Researcher: The target is the PRC barrel domain of ribosome maturation factor RimM from Lactobacillus delbrueckii subsp. bulgaricus: DGVYYYRELLGCKVLDDESGEEIGELTDIEAPGANDIWEVTDKNGKSFWLPYIPQVVKSVDIDKKEVRVELMEGL

The starting binder is a nanobody, numbered sequentially along its chain: DVQLVESGGGLVQPGGSLRLSCAASGRTSSTAIMGWFRQAPGKEREFIGAIFVRYGVTYYAVSEKGRFTISRDNSKNTLYLQMNSLRPEDTAVYYCAATDSTSNFKKAEGYDYWGQGTLVTVSS

A model of the two together, with the target as the first chain:
Amino acid sequence: DGVYYYRELLGCKVLDDESGEEIGELTDIEAPGANDIWEVTDKNGKSFWLPYIPQVVKSVDIDKKEVRVELMEGL
Amino acid sequence: DVQLVESGGGLVQPGGSLRLSCAASGRTSSTAIMGWFRQAPGKEREFIGAIFVRYGVTYYAVSEKGRFTISRDNSKNTLYLQMNSLRPEDTAVYYCAATDSTSNFKKAEGYDYWGQGTLVTVSS
């Protein structure tokens, strides 16, 4: 229901919610305060961070190891 | 290009408070992250924290102990750093920075645009 252990989230495929394209893999989570941030690493080894908020993280399916996100250009 | 101008630095007594401002102008619509750094004499530039501009989510360096608060006024394109319980070791030049990417936002190398800095001196 939106509360997950890190071990359940790490390694999930990160998909673009609209297109279904694989963006990368969830490779790190930090909890620096009010909102967690997630590191996503693409197949080329380049990474970026996104905030774990409803505007960005649209769904989490831990059984399938998939997360769907809506990103703006530059994330 | 983005231009950043810090202000609000000065002399403050230990235990005091100070709010720094960073006015952003230019082509700011693509900015993903704005951050604060500082550089004390003889030391390397230190990351303080950042904000994910579109979402308002703040991130603070692991070493930060909650004395500093980052906020932003979207209507003015202005980033703030509220500093409380100031100590002499907080004496430094404070820099505002911005980047279009969240890659490597915890390090100075991840930022494309920098202000000239504002000096904060904490001394009795």

Modeller: All structures and binding changes here are computed predictions, not laboratory measurements.

Researcher: The first round makes Tyr59Leu in the binder's CDR2. What happens?

Modeller: The design ranks lower, so Tyr59 stays. Tyrosine hydrogen-bonds to target Glu30 and rests against that residue, Pro32 and Ile37. Leucine keeps the two nonpolar neighbours but loses Glu30. Elsewhere, binder Tyr60 gains a backbone hydrogen bond with target Pro32, while binder Ser103 loses its bond to target Ser47, so the cost may not be purely local.

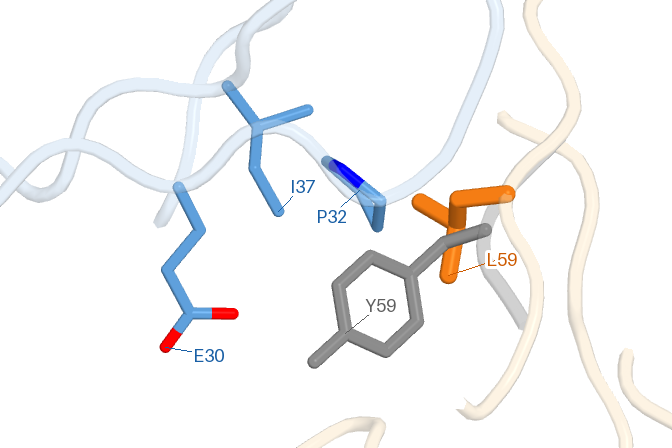
Tyr59Leu is shown with the old side chain in gray, the new one in orange, and target Glu30, Pro32 and Ile37 in blue. These views use one predicted model apiece and draw its polar contacts as dashes; some don't hold up in repeat predictions, and the text doesn't count them.

Researcher: What about Tyr55Phe, also in CDR2?

Modeller: It ranks about the same and is not kept. Both rings lie against target Pro51, Ile53, Gln55, Val56 and Leu75, and phenylalanine adds Met72. This mostly nonpolar patch seems to have little need for the tyrosine hydroxyl.

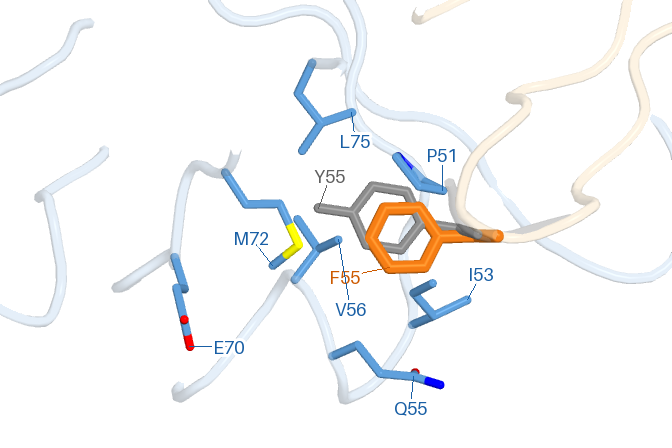
Tyr55Phe is shown among target residues including Pro51, Ile53, Gln55, Val56, Met72 and Leu75.

Researcher: How does Asn104Pro in CDR3 fare?

Modeller: That variant is predicted to bind more weakly and is dropped. Asn104 has no persistent target contact, and the proline variant's pose is too uncertain to interpret. Proline restricts the backbone and removes its amide hydrogen, which might disturb the loop, but the contacts cannot confirm that.

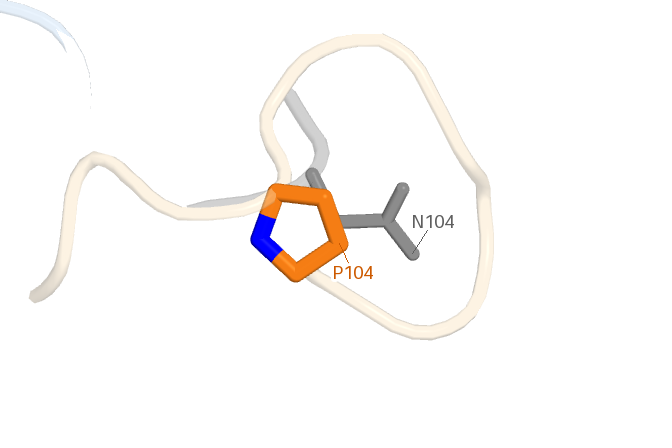
Asn104Pro is shown with no target residue near enough to draw.

Researcher: And its neighbour, with Phe105Ile?

Modeller: It ranks lower, so we keep Phe105. Either side chain touches target Ile37 and Trp49, but with isoleucine, binder Thr102 stops resting against Trp49. A new backbone hydrogen bond between those two does not rescue the design, nor does a salt bridge from binder Arg54 to target Glu73. A flat ring probably fits beside the target's tryptophan better than a smaller, branched chain.

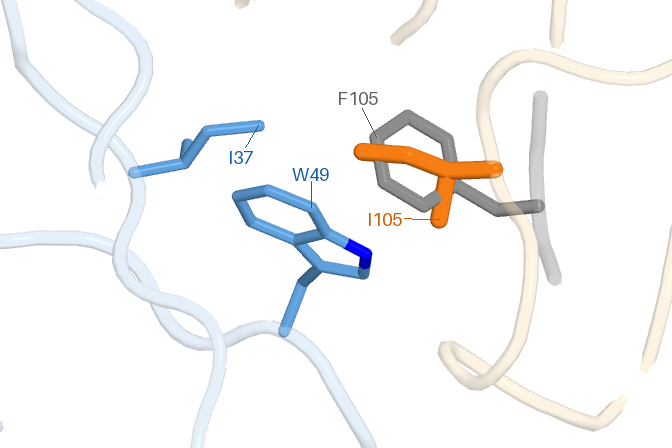
Phe105Ile is shown beside target Ile37 and Trp49.

Researcher: What does Ser101Ala do in the same loop?

Modeller: Predicted binding weakens, and serine stays. Neither residue holds a steady contact with the target. However, binder Ser103 loses its hydrogen bond to the backbone of target Ser47, and binder Tyr59 sits less closely against target Glu30. The serine hydroxyl may help shape CDR3 and so act indirectly.

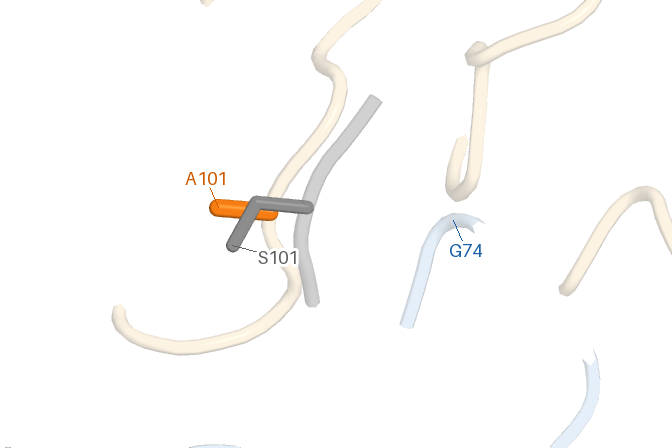
Ser101Ala is shown near target Gly74.

Researcher: Next is Thr99Ile, near the start of CDR3.

Modeller: This is predicted to bind more tightly and becomes the working design. The contacts do not explain why, since neither residue consistently reaches the target. Isoleucine keeps threonine's branched shape while replacing the hydroxyl with a larger nonpolar group, which might support the loop from within the binder.

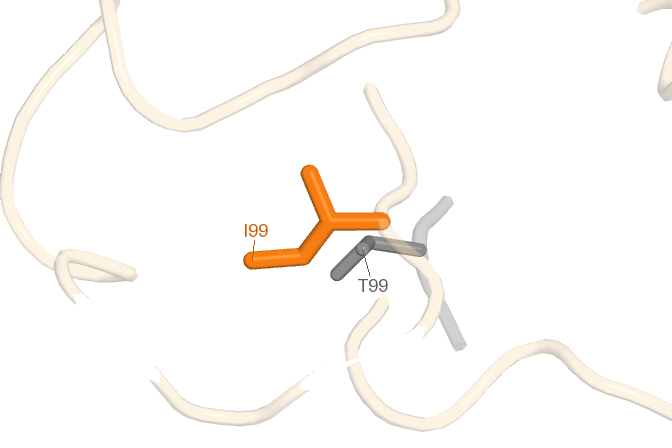
Thr99Ile is shown without target residues, as none lies close enough.

Researcher: With Ile99 in place, what comes of Tyr59Ser?

Modeller: The ranking is essentially unchanged, and tyrosine stays. Serine touches target Pro32 but gives up Glu30 and Ile37. Binder Tyr60 again gains a backbone hydrogen bond with Pro32, perhaps in compensation. Tyrosine's bond to Glu30 therefore looks dispensable here, which cautions against blaming the leucine result on that loss alone.

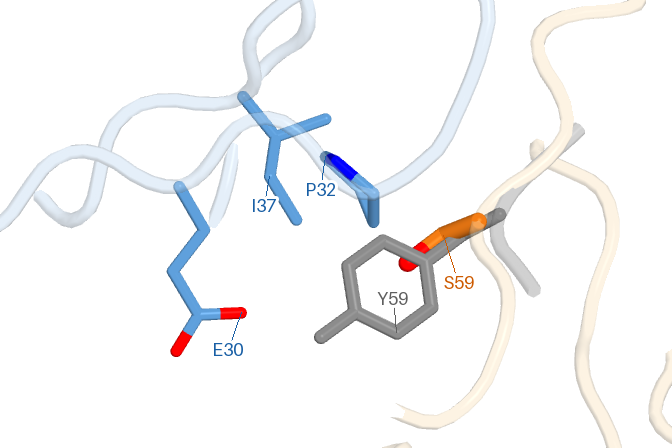
Tyr59Ser is shown with target Glu30, Pro32 and Ile37.

Researcher: How about Val57Ile in CDR2?

Modeller: It ranks lower than the working design and is set aside. Valine contacts target Asn35, Pro51 and Ile53, whereas isoleucine loses Ile53 despite being larger. Binder Ser101 and Thr102 gain hydrogen bonds to the backbone of target Leu75, so the extra carbon may shift how the binder sits. New hydrogen bonds need not mean a better overall fit.

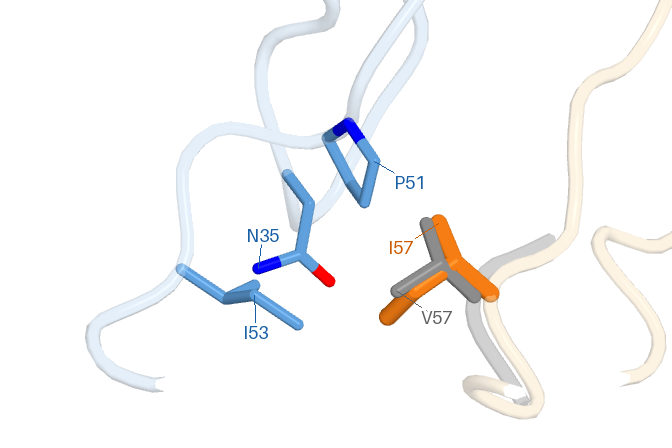
Val57Ile is shown against target Asn35, Pro51 and Ile53.

Researcher: What happens with Arg54Ser in that loop?

Modeller: Predicted binding holds level, so Arg54 remains. Serine touches target Met72 just as arginine does, suggesting that this contact needs neither a long side chain nor a positive charge.

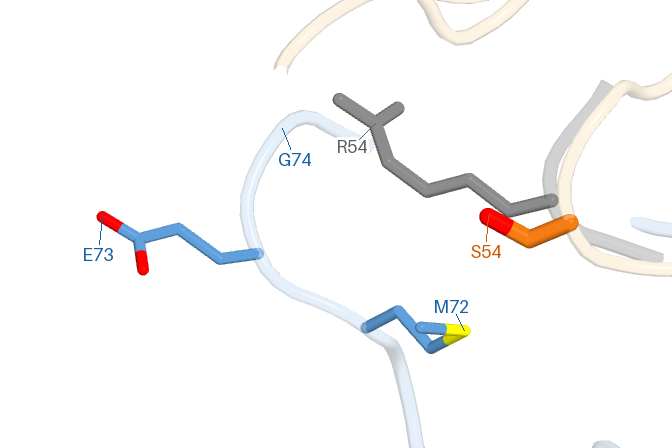
Arg54Ser is shown alongside target Met72, Glu73 and Gly74.

Researcher: Back in CDR3, what about Thr102Ser?

Modeller: It ranks about the same and is not carried forward. Like threonine, serine lies against target Trp49 and hydrogen-bonds to its backbone. It also bonds to the backbone of target Leu75. That residue ends the target chain and may be mobile, which could limit the value of holding it.

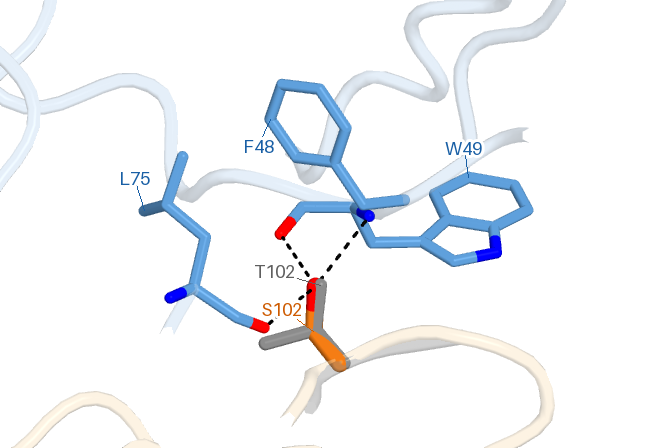
Thr102Ser is shown with target Phe48, Trp49 and Leu75.

Researcher: And Thr102Trp at the same position?

Modeller: The design ranks slightly higher, so Trp102 joins Ile99 in the working design. Threonine's contacts with target Trp49 give way to a broad contact with target Phe48, Leu50, Pro51 and Leu71, a nonpolar surface that plausibly suits the large indole ring. Binder Ser103 trades its bond to target Ser47 for a backbone hydrogen bond with Trp49. Meanwhile, binder Phe52 loses target Ile37 and binder Tyr55 loses target Pro51, which may be why the gain is small.

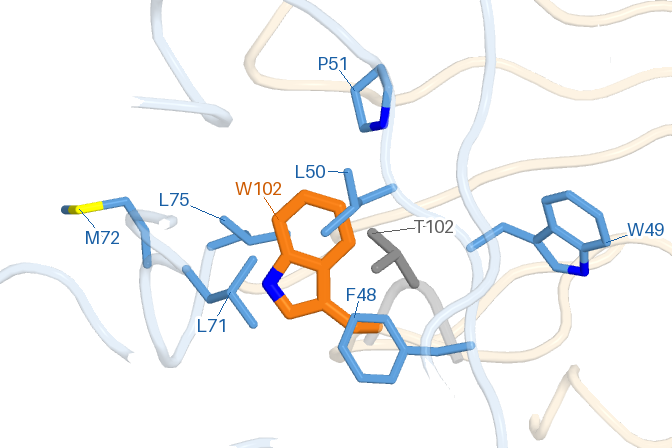
Thr102Trp is shown with the old binder laid onto the new pose, near target residues including Phe48, Trp49, Leu50, Pro51 and Leu71.

Researcher: This round repeats Val57Ile, now with Trp102 present. How does it compare?

Modeller: It ranks level with the working design, and valine stays. Here valine touches target Asn35 and Ile53, and isoleucine keeps both while adding Pro51. Retaining Ile53 may be why the earlier penalty disappears. The same edit can behave differently once another loop changes.

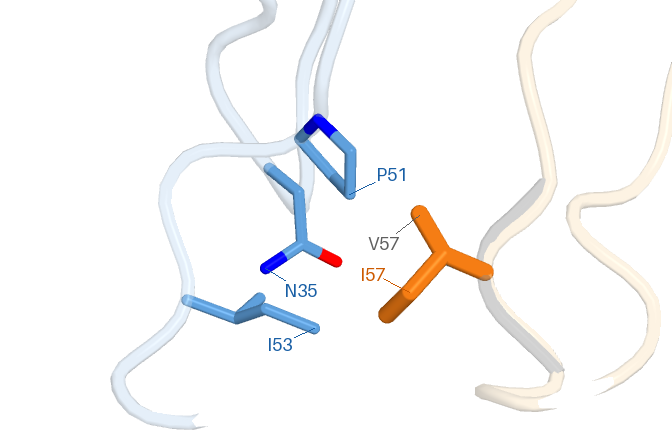
Val57Ile is shown in the Trp102 design with target Asn35, Pro51 and Ile53.

Researcher: What about Val57Asn?

Modeller: That design is predicted to bind far more weakly and is discarded. Asparagine loses target Asn35 and Ile53 and touches only Pro51. Binder Phe52 also loses target Leu50, and the backbone bond between binder Ser103 and target Trp49 disappears. A polar amide is probably a poor partner for Ile53, and both unfavorable rounds at position 57 share the loss of that contact.

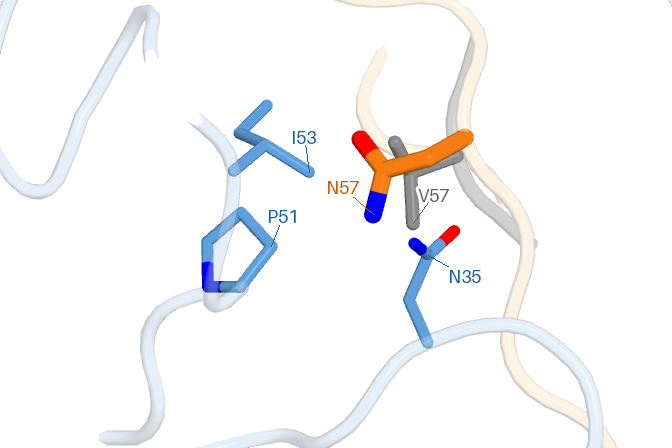
Val57Asn is shown beside target Asn35, Pro51 and Ile53.

Researcher: Returning to binder position 59, how does Tyr59Ile do?

Modeller: Tighter binding is predicted, and Ile59 enters the working design. It retains tyrosine's contacts with target Pro32 and Ile37 and gives up the hydrogen bond to Glu30. A compact nonpolar side chain may suit that pair, yet leucine touches the same two residues and ranks lower in its round. Isoleucine's branching nearer the backbone could matter, as could the presence of Ile99 and Trp102. These rounds cannot separate the two explanations.

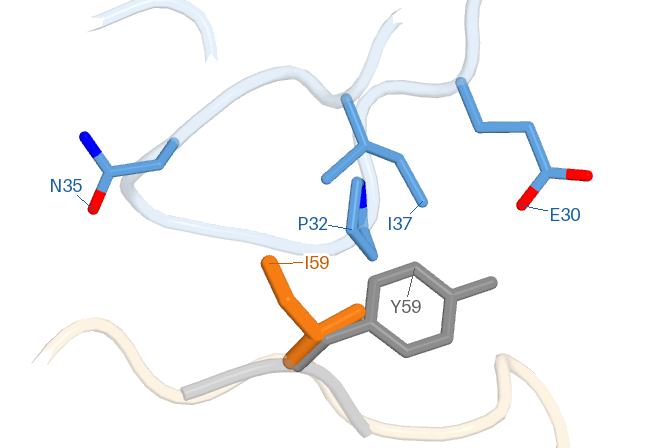
Tyr59Ile is shown with target Glu30, Pro32, Asn35 and Ile37.

Researcher: What does Arg54Thr do on that design?

Modeller: It makes no appreciable difference to the ranking, so arginine stays. Threonine leaves target Met72 to touch and hydrogen-bond with Glu73, while binder Trp102 loses a hydrogen bond to the Met72 backbone. Together with the serine result, this suggests a tolerant position.

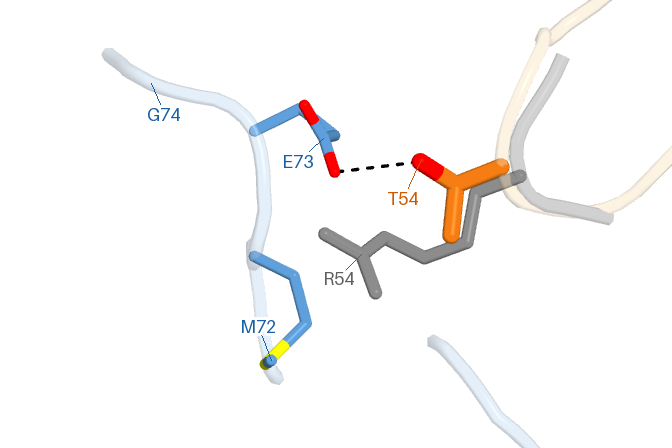
Arg54Thr is shown near target Met72, Glu73 and Gly74.

Researcher: And Ser30Thr, over in CDR1?

Modeller: Expected binding is about the same, and the edit is not kept. Both residues only graze target Gly74 and Leu75, so the added methyl group probably has little surface to settle against.

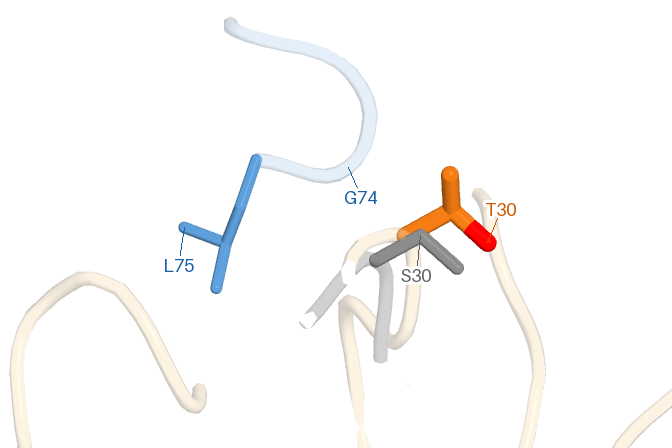
Ser30Thr is shown with target Gly74 and Leu75.

Researcher: How does Asp100Leu in CDR3 turn out?

Modeller: It ranks about level, leaving Asp100 in place. Aspartate brushes target Gly74, and leucine makes similarly faint contact with Glu73 and Gly74. Exchanging a charge for a nonpolar group seems to matter little at this fringe of the interface.

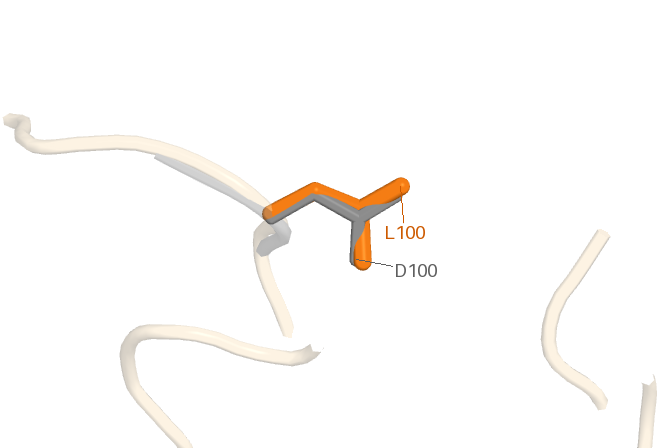
Asp100Leu is shown with no target residue within drawing distance.

Researcher: Which design comes out best overall?

Modeller: The one carrying Thr99Ile, Thr102Trp and Tyr59Ile: DVQLVESGGGLVQPGGSLRLSCAASGRTSSTAIMGWFRQAPGKEREFIGAIFVRYGVTIYAVSEKGRFTISRDNSKNTLYLQMNSLRPEDTAVYYCAAIDSWSNFKKAEGYDYWGQGTLVTVSS

It ranks far higher than the starting nanobody, although its interface is predicted with only moderate confidence.

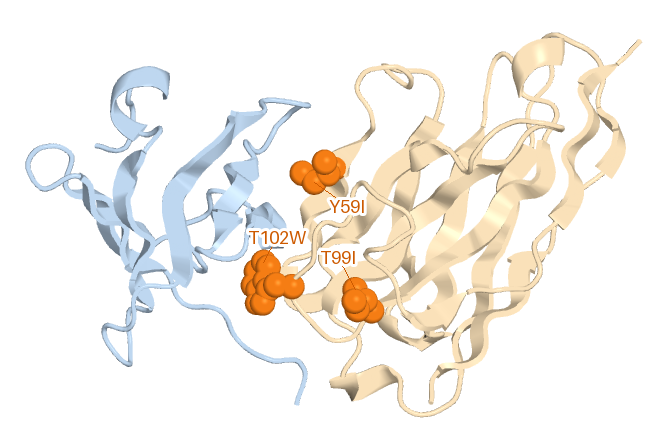
The whole final complex is shown with the target in pale blue, the binder in pale orange, and the changed side chains Ile59, Ile99 and Trp102 as orange spheres.

Researcher: So what does this target want from a binder?

Modeller: The predictions favor a largely nonpolar face built from CDR2 and CDR3. In CDR3, they prefer an aromatic ring at 105 against target Ile37 and Trp49. They slightly prefer tryptophan at 102, which in the final design covers target Phe48, Leu50, Pro51, Val56 and Leu71. Isoleucine at 99 helps without steady target contact.

In CDR2, they favor a small nonpolar residue at 57 that reaches target Ile53 and, alongside those CDR3 edits, isoleucine at 59 against target Pro32 and Ile37. Either tyrosine or phenylalanine serves at 55, beside target Ile53, Gln55 and Val56.

Binder Phe52 meets target Leu50 and Pro51, binder Ser103 pairs with the backbone of target Trp49, and binder Lys106 forms a salt bridge with target Glu30, though no edit tests these three. Binder positions 30, 54 and 100 tolerate the edits tried without benefiting.

Above all, the predictions argue against asparagine at binder position 57. They also disfavor proline at 104, isoleucine at 105, alanine at 101 and, at least in the starting design, leucine at 59. Fitting the target's nonpolar surface appears to count for more than adding hydrogen bonds to the end of its chain.